User: A tryptophan sits at the very end of my target, a tetratricopeptide repeat protein from Ruminiclostridium cellobioparum.

Target: MSSDRPIVYYNYKQKCFPKDINKAIAYLTQSAEQKNEWADYQLGRLYLLGKAVPKNTEKAVAYLTKSAEQVNQFAQYILGKLYLLGKGIPKNKELAIKWLTLSAEW

Starting minibinder, 83 residues: DEEDEKILNLFLTIFGNFLEEERKKAKSKGEAKKSMKKIKDMFPGDLDEILEELSIDPSEEIKKSVYKVQKEQYSFHKELANQ

Predicted complex (target, then binder):
């Protein structure tokens, strides 16, 4: 059974994935390389949740940090939450406060 | 713990700011529905999870702030239903 094209308008504005997760990751990766900080944010969430791909907190933090540095307030919020909870990374209240403070300034 | 209360206040500020910004953006039922879906996707019970992790009894000031944020979310929802 052939794979279908990704639904471009659907991927960014609604929480959904194409039928082929590998094509969705390739599409998001290409968008992130074109400096789309929302693509970095979505990739970070994808690896953090671990539903469509195996969970990889290290990759999730890398993508979320890149998005947060581009002033994506949601990535900043999630990074702060991750450093507070310590799920897959060491807890760090100081970094949690740093990223949450930046997110709150929005 | 003083740091824990600071962290909770930051989360309440972020959540409140996000609700206010989404309320300003939502000028129609279509836009408001998108905003509510985005809010539910981003913050599905985050406050409860954070309170559990911090293991603190919030001060009365923090409890009032939590109630205010929840009330603003409810008012936003009700305003959309009345348009």

Each trial makes swaps in the template, the best binder so far. Where does the starting design sit?

Model: It has no reliable predicted placement. All structures and outcomes here are computed, and real binding may differ.

User: Would a variant with E5K and F11K in helix 1, plus D41E and G45L in helix 2, outcompete it?

Model: No, it is predicted to lose. It also lacks a dependable pose, so contacts offer no explanation.

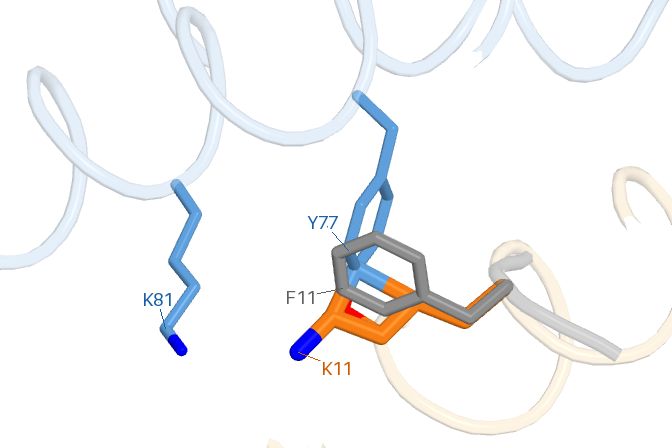
F11K near target Tyr77 and Lys81, with the old binder laid onto the new pose; old side chains are gray, new ones orange and target residues blue. Dashes in these pictures mark polar contacts in a single prediction; the text counts only contacts that most of the models share.

User: Would K6N, I7V, I14V and E49D, also without established contacts, strengthen the grip?

Model: No, the predicted grip weakens. Every side chain gets shorter, but with neither design placed, the cause is unclear.

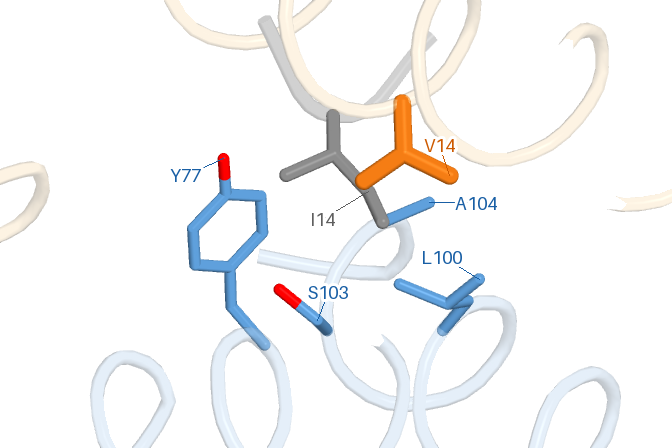
I14V with target Tyr77, Leu100, Ser103 and Ala104.

User: Do E21I and E22F, replacing neighbouring glutamates in helix 1, improve recognition?

Model: Yes, predicted recognition improves, and this becomes the template. A pose emerges, with binder Ile21 against target Trp106 and binder Phe22 against target Phe74. Hydrophobic side chains probably cover these rings better than charged ones, though the swaps share the credit.

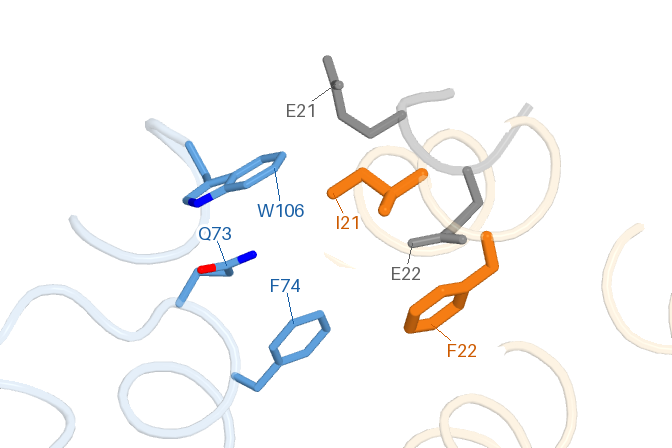
E21I and E22F with target Gln73, Phe74 and Trp106.

User: Binder Phe11 now nestles among target Tyr77, Lys81, Leu84 and Leu100, while binder Glu53 touches target Leu85 and pairs with Lys91. Is binding better after F11H and E53V, with D57S and K68S outside the interface?

Model: It is predicted to be worse, and the pose becomes uncertain. Histidine may be too polar for that largely greasy patch.

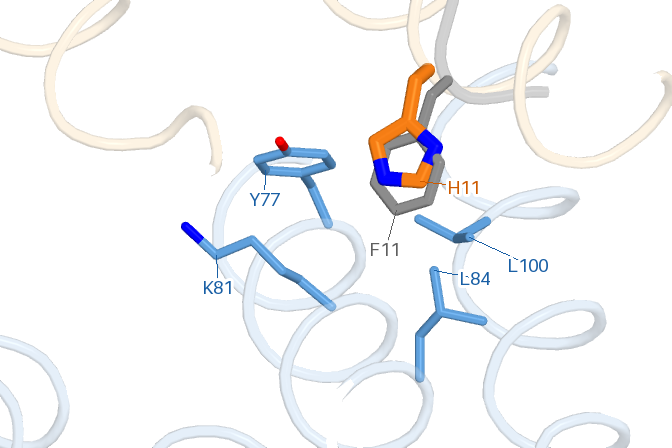
F11H with target Tyr77, Lys81, Leu84 and Leu100.

User: Binder Phe18 lies against target Gln73, Phe74 and Tyr77; binder Glu49 meets target Leu85 and Lys87. How do F18Y and E49T alter recognition?

Model: Predicted recognition worsens, with no clear placement. The added hydroxyl may fit poorly, and threonine cannot keep the salt bridge to target Lys87.

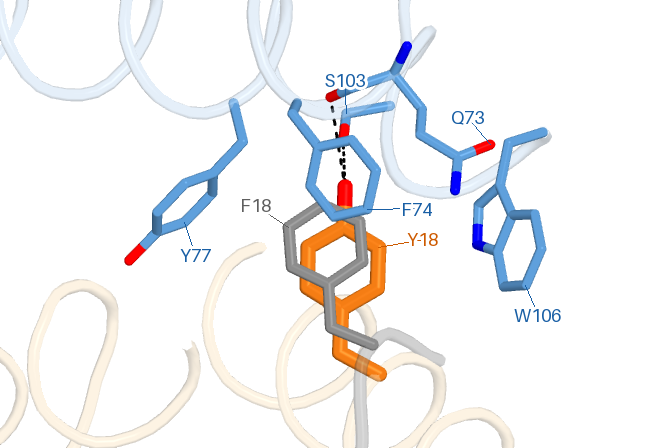
F18Y with target Gln73, Phe74, Tyr77, Ser103 and Trp106.

User: Binder Leu10 rests on target Leu100 and Thr101, and binder Ile50 on target Leu84. Do L10Q and I50L enhance affinity?

Model: No, predicted affinity falls sharply and the pose is unresolved. Glutamine brings a polar amide to a hydrophobic contact, although the altered branching at 50 could also matter.

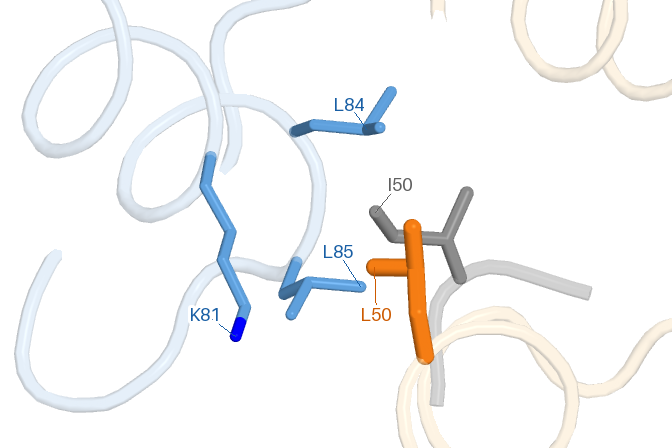
I50L with target Lys81, Leu84 and Leu85.

User: Would F11H, in that same greasy patch, outcompete the template alongside G30E, K34E and K37E, at helix 2 positions without steady contacts?

Model: No, plausibly it would lose. Binder His11 only grazes target Tyr77, binder Phe15 loses its contact with that ring, and the glutamates find no partner. Reduced packing is the likely cost.

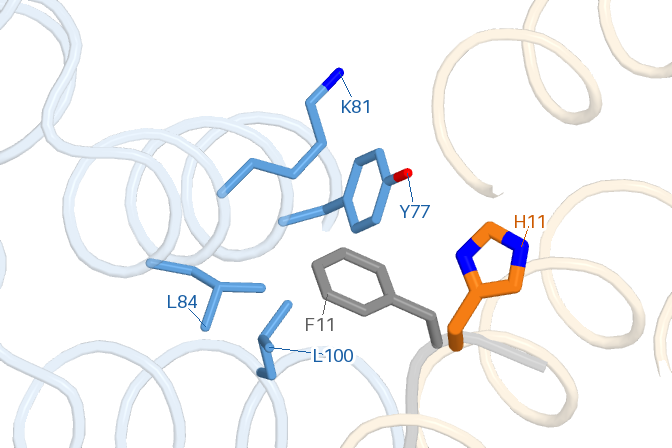
F11H beside target Tyr77, Lys81, Leu84 and Leu100.

User: Binder Phe11 and Phe15 both touch target Tyr77, binder Asn17 hydrogen-bonds to target Ala104's backbone, and binder Lys38 is free. Would F11A, F15M, N17D and K38R strengthen the grip?

Model: No, the modelled grip is far weaker, with no trustworthy pose. Removing both rings probably strips cover from target Tyr77.

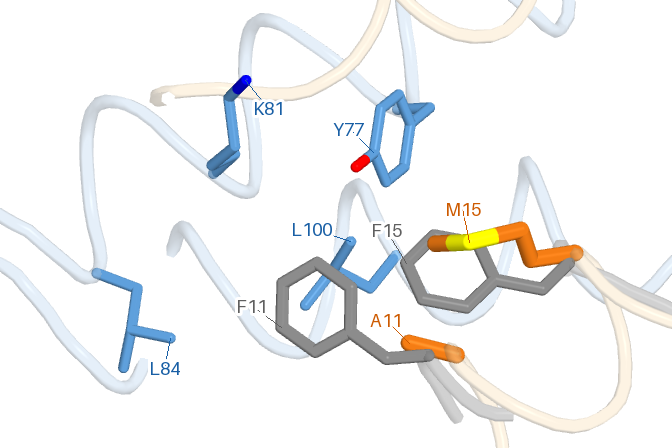
F11A and F15M, laid onto the earlier pose, with target Tyr77, Lys81, Leu84 and Leu100.

User: Binder Asp46 hydrogen-bonds to target Tyr77 and forms a salt bridge with Lys81. Does D46M improve recognition, together with L10T over target Leu100 and Thr101?

Model: No, predicted recognition is much worse, and the placement is doubtful. Methionine cannot replace the carboxylate's polar bonds, and threonine offers less hydrophobic surface than leucine.

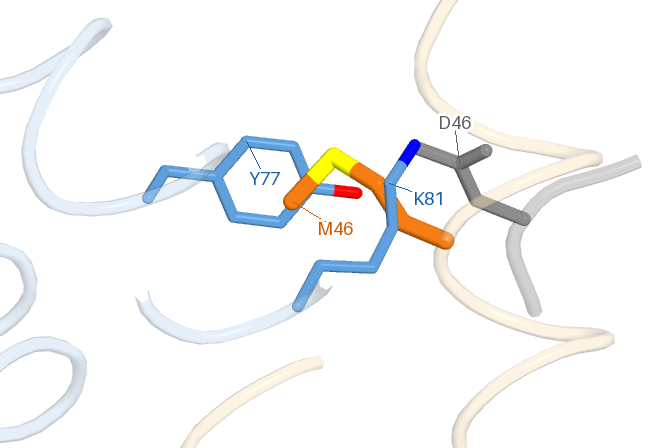
D46M, laid onto the earlier pose, with target Tyr77 and Lys81.

User: Binder Phe15 and Phe18 share target Tyr77, binder Glu49 pairs with target Lys87, and binder Leu54 brushes target Leu84. Is binding better after F15D, F18A, E49N and L54I?

Model: Much worse, by prediction, with no settled pose. Aromatic packing and a charge pair are removed together, so either may contribute.

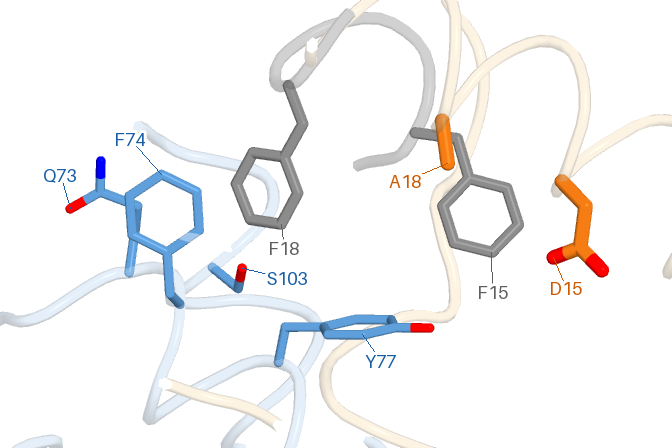
F18A and F15D, laid onto the earlier pose, with target Gln73, Phe74, Tyr77 and Ser103.

User: Binder Lys6 skims target Ile97, and binder Asn17 bonds to target Ala104's backbone. How do K6A and N17D alter recognition?

Model: Predicted recognition deteriorates greatly, leaving the pose uncertain. Asparagine can donate a hydrogen bond to a backbone carbonyl and aspartate cannot, a plausible cause, though K6A is not ruled out.

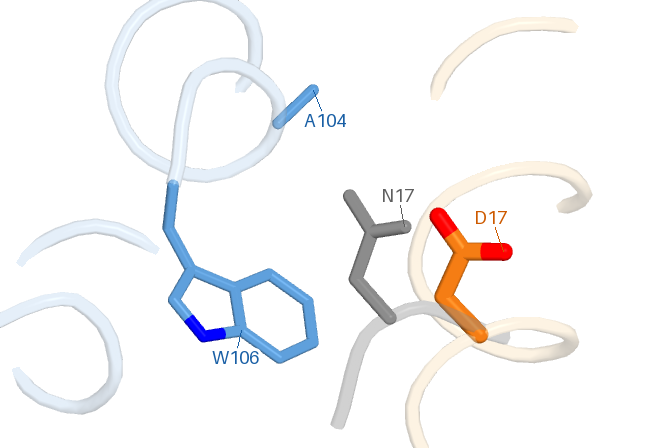
N17D with target Ala104 and Trp106.

User: Does F11H, over target Tyr77 and its neighbours, enhance affinity when joined by G30K, K37E and Q73T at non-contacting binder positions?

Model: No, predicted affinity diminishes, with no firm placement. Histidine has now lost with different companions, which casts suspicion on it without isolating it.

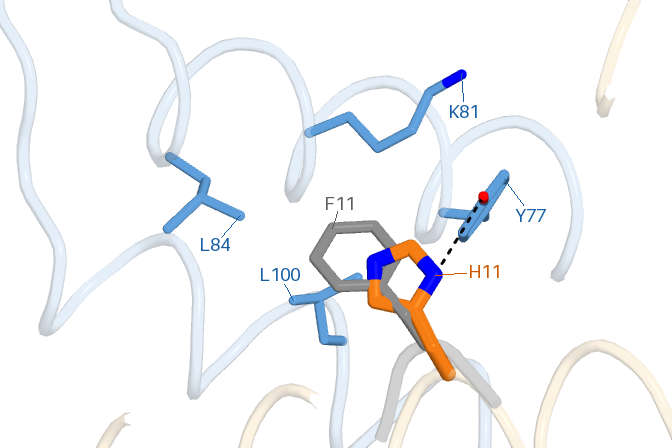
F11H among target Tyr77, Lys81, Leu84 and Leu100.

User: Binder Ile21 touches target Trp106. Would I21L, with G30S, K33D and K38R at free positions, outcompete the template?

Model: Plausibly not; they look evenly matched, so the template stays. Binder Leu21 still covers target Trp106, suggesting either aliphatic shape serves. Binder Arg38 reaches target Tyr10 without evident benefit.

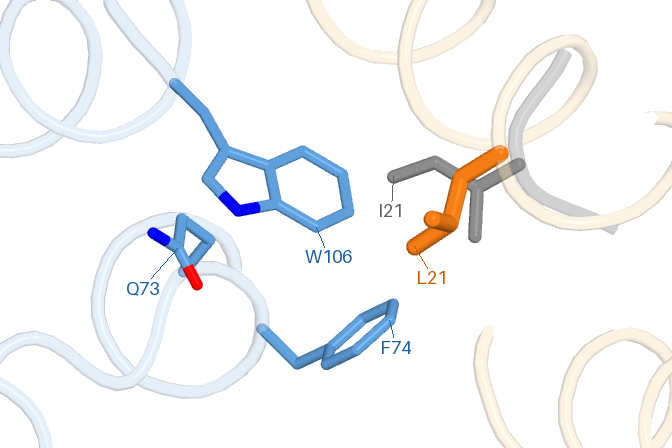
I21L with target Gln73, Phe74 and Trp106.

User: Binder Glu3 touches target Ile97, binder Glu53 meets target Leu85 and Lys91, and binder Lys38 and Ser55 are free. Would E3D, K38A, E53A and S55G strengthen the grip?

Model: Yes, the predicted grip is far stronger, giving a new template with a shifted pose. Binder Ala53 lies against target Leu84 and Leu85, its backbone hydrogen-bonding to Lys91. Binder Asp3 keeps target Ile97, Ala38 grazes target Val8, and Gly55 stays free.

Elsewhere, binder Asp1 gains a salt bridge to target Lys93 and binder Glu49 one to target Lys81. Binder Lys6 settles onto target Ile97, while binder Phe11 leaves target Lys81, Leu84 and Leu100. Alanine may let helix 2 sit closer than glutamate or the earlier valine could, but no swap is tested alone.

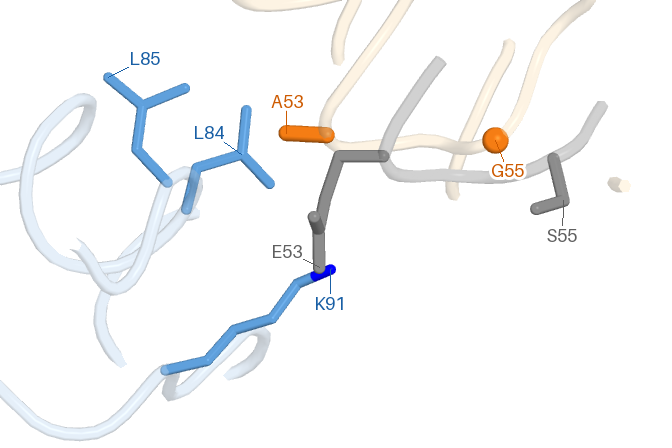
E53A and S55G with target Leu84, Leu85 and Lys91.

User: Binder Ile7 sits among target Leu84, Lys93 and Ile97, with binder Leu54 just reaching the first two. Binder Asn17 and Ile21 flank target Trp106. Do I7Y, N17M, I21Y and L54Q improve recognition?

Model: No, predicted recognition drops steeply and the pose is unreliable. Tyrosines may crowd sites that suit isoleucine, and methionine cannot keep the bond to target Ala104.

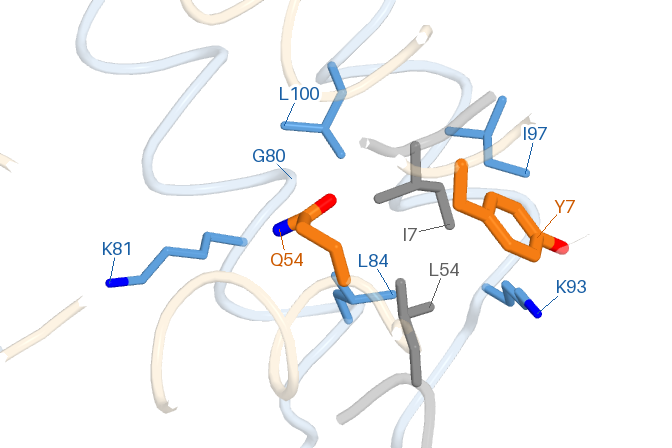
I7Y and L54Q, laid onto the earlier pose, with target Leu84, Lys93 and Ile97.

User: Is binding better after I39T and M42Q in helix 2, with E72K and K78M in helix 3? None of these positions steadily touches the target.

Model: Better, yes, by prediction, and this becomes the template. The new residues make no steady contacts either, so the interface does not explain the gain.

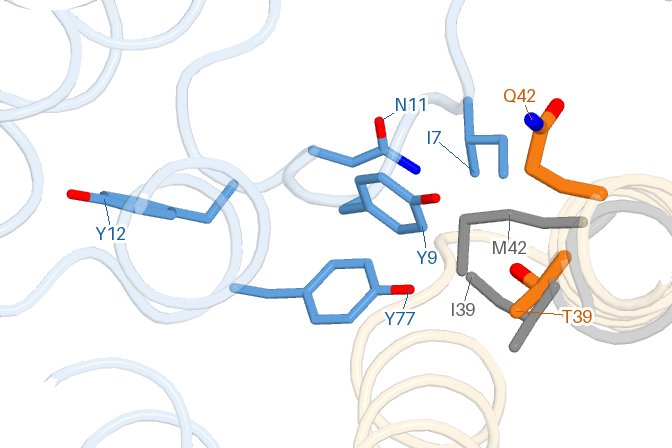
M42Q and I39T near target Ile7, Tyr9 and Tyr77.

User: Binder Asp1 pairs with target Lys93, binder Lys6 touches target Ile97, binder Leu10 covers target Leu100 and Thr101, and binder Thr39 is free. How do D1S, K6E, L10Y and T39K alter recognition?

Model: Predicted recognition worsens greatly, with no convincing pose. Serine forfeits a salt bridge, and tyrosine may suit the leucine's spot poorly in both size and polarity.

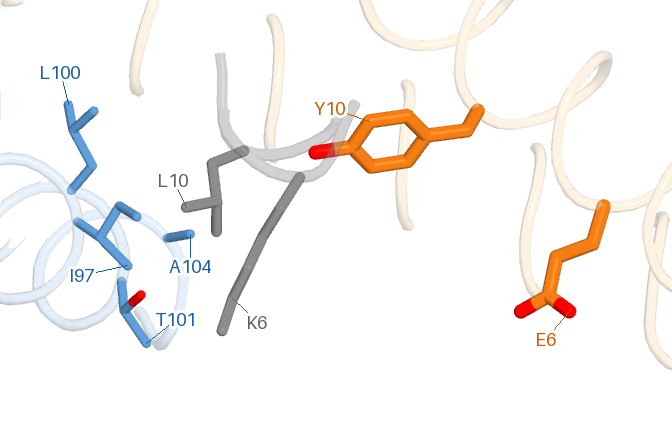
L10Y and K6E, laid onto the earlier pose, with target Ile97, Leu100, Thr101 and Ala104.

User: Does K6L, over target Ile97, enhance affinity together with Q70M at a free position?

Model: No, predicted affinity is comparable, so the template stays. Binder Leu6 keeps the contact, suggesting lysine's carbon chain already suffices, and Met70 stays free. Binder Phe43 replaces Phe11 against target Tyr77, and binder Ala38 meets target Tyr9.

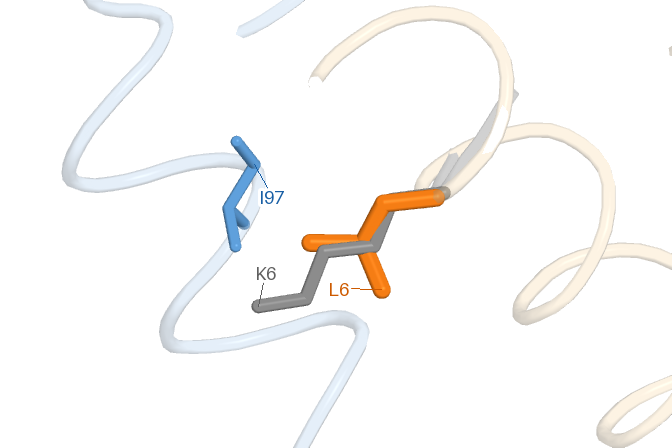
K6L with target Ile97.

User: Binder Asp1 pairs with target Lys93, binder Asp46 and Glu49 with target Lys81, and binder Phe18 lies on target Gln73, Phe74 and Tyr77. Would a D1R, F18V, D46K and E49R variant outcompete the template?

Model: No, it is predicted to lose heavily, without a credible pose. Positive charges facing the target's lysines probably repel, and valine offers less surface than the ring.

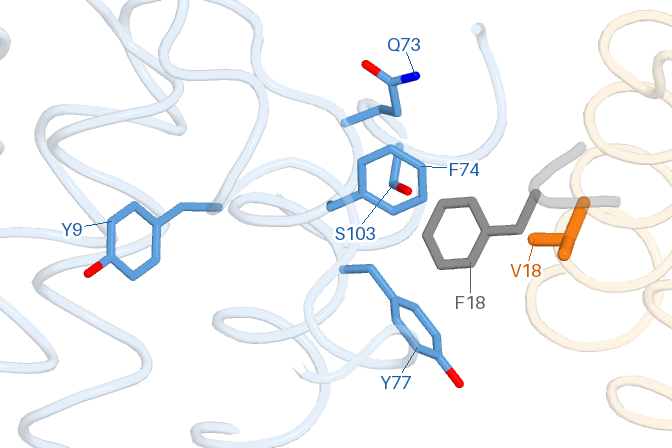
F18V with target Tyr9, Gln73, Phe74, Tyr77 and Ser103.

User: Which design is best overall, and what does this target want?

Model: The best carries E21I and E22F, then E3D, K38A, E53A and S55G, then I39T, M42Q, E72K and K78M. It is predicted to bind far better than the start, with a confidently modelled interface.

Final binder: DEDDEKILNLFLTIFGNFLEIFRKKAKSKGEAKKSMKATKDQFPGDLDEILEALGIDPSEEIKKSVYKVQKKQYSFHMELANQ

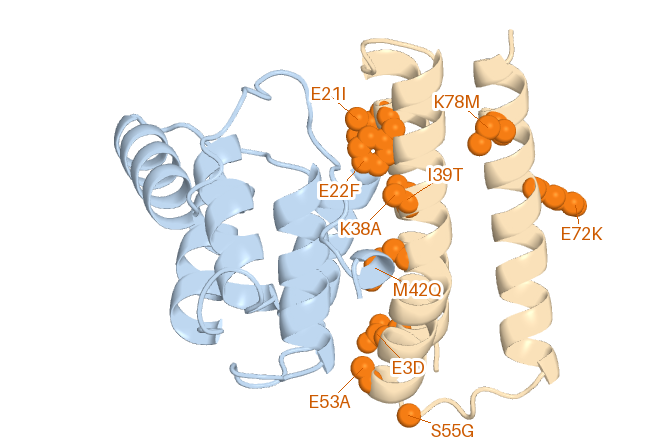
The final complex, target pale blue and binder pale orange, with side chains that differ from the start as orange spheres.

The predictions favor a hydrophobic face on binder helix 1: Ile7, Leu10 and Ile14 over the target's Leu84, Ile97 and Leu100 patch, phenylalanines at 11, 18 and 22 along target Tyr77 and Phe74, and isoleucine or leucine at 21 against target Trp106. On helix 2, they favor Ile50 and a small Ala53 against target Leu84.

Around this core, they favor binder Asn17 for target Ala104's backbone, binder Asp1 and Asp4 for target Lys93, and binder Asp46 and Glu49 for target Lys81. Since swaps come in groups, individual preferences are inferred, but the predictions argue against polar or bulkier replacements in the hydrophobic face, shrinking its rings, losing the amide at 17, and placing positive charges opposite the target's lysines.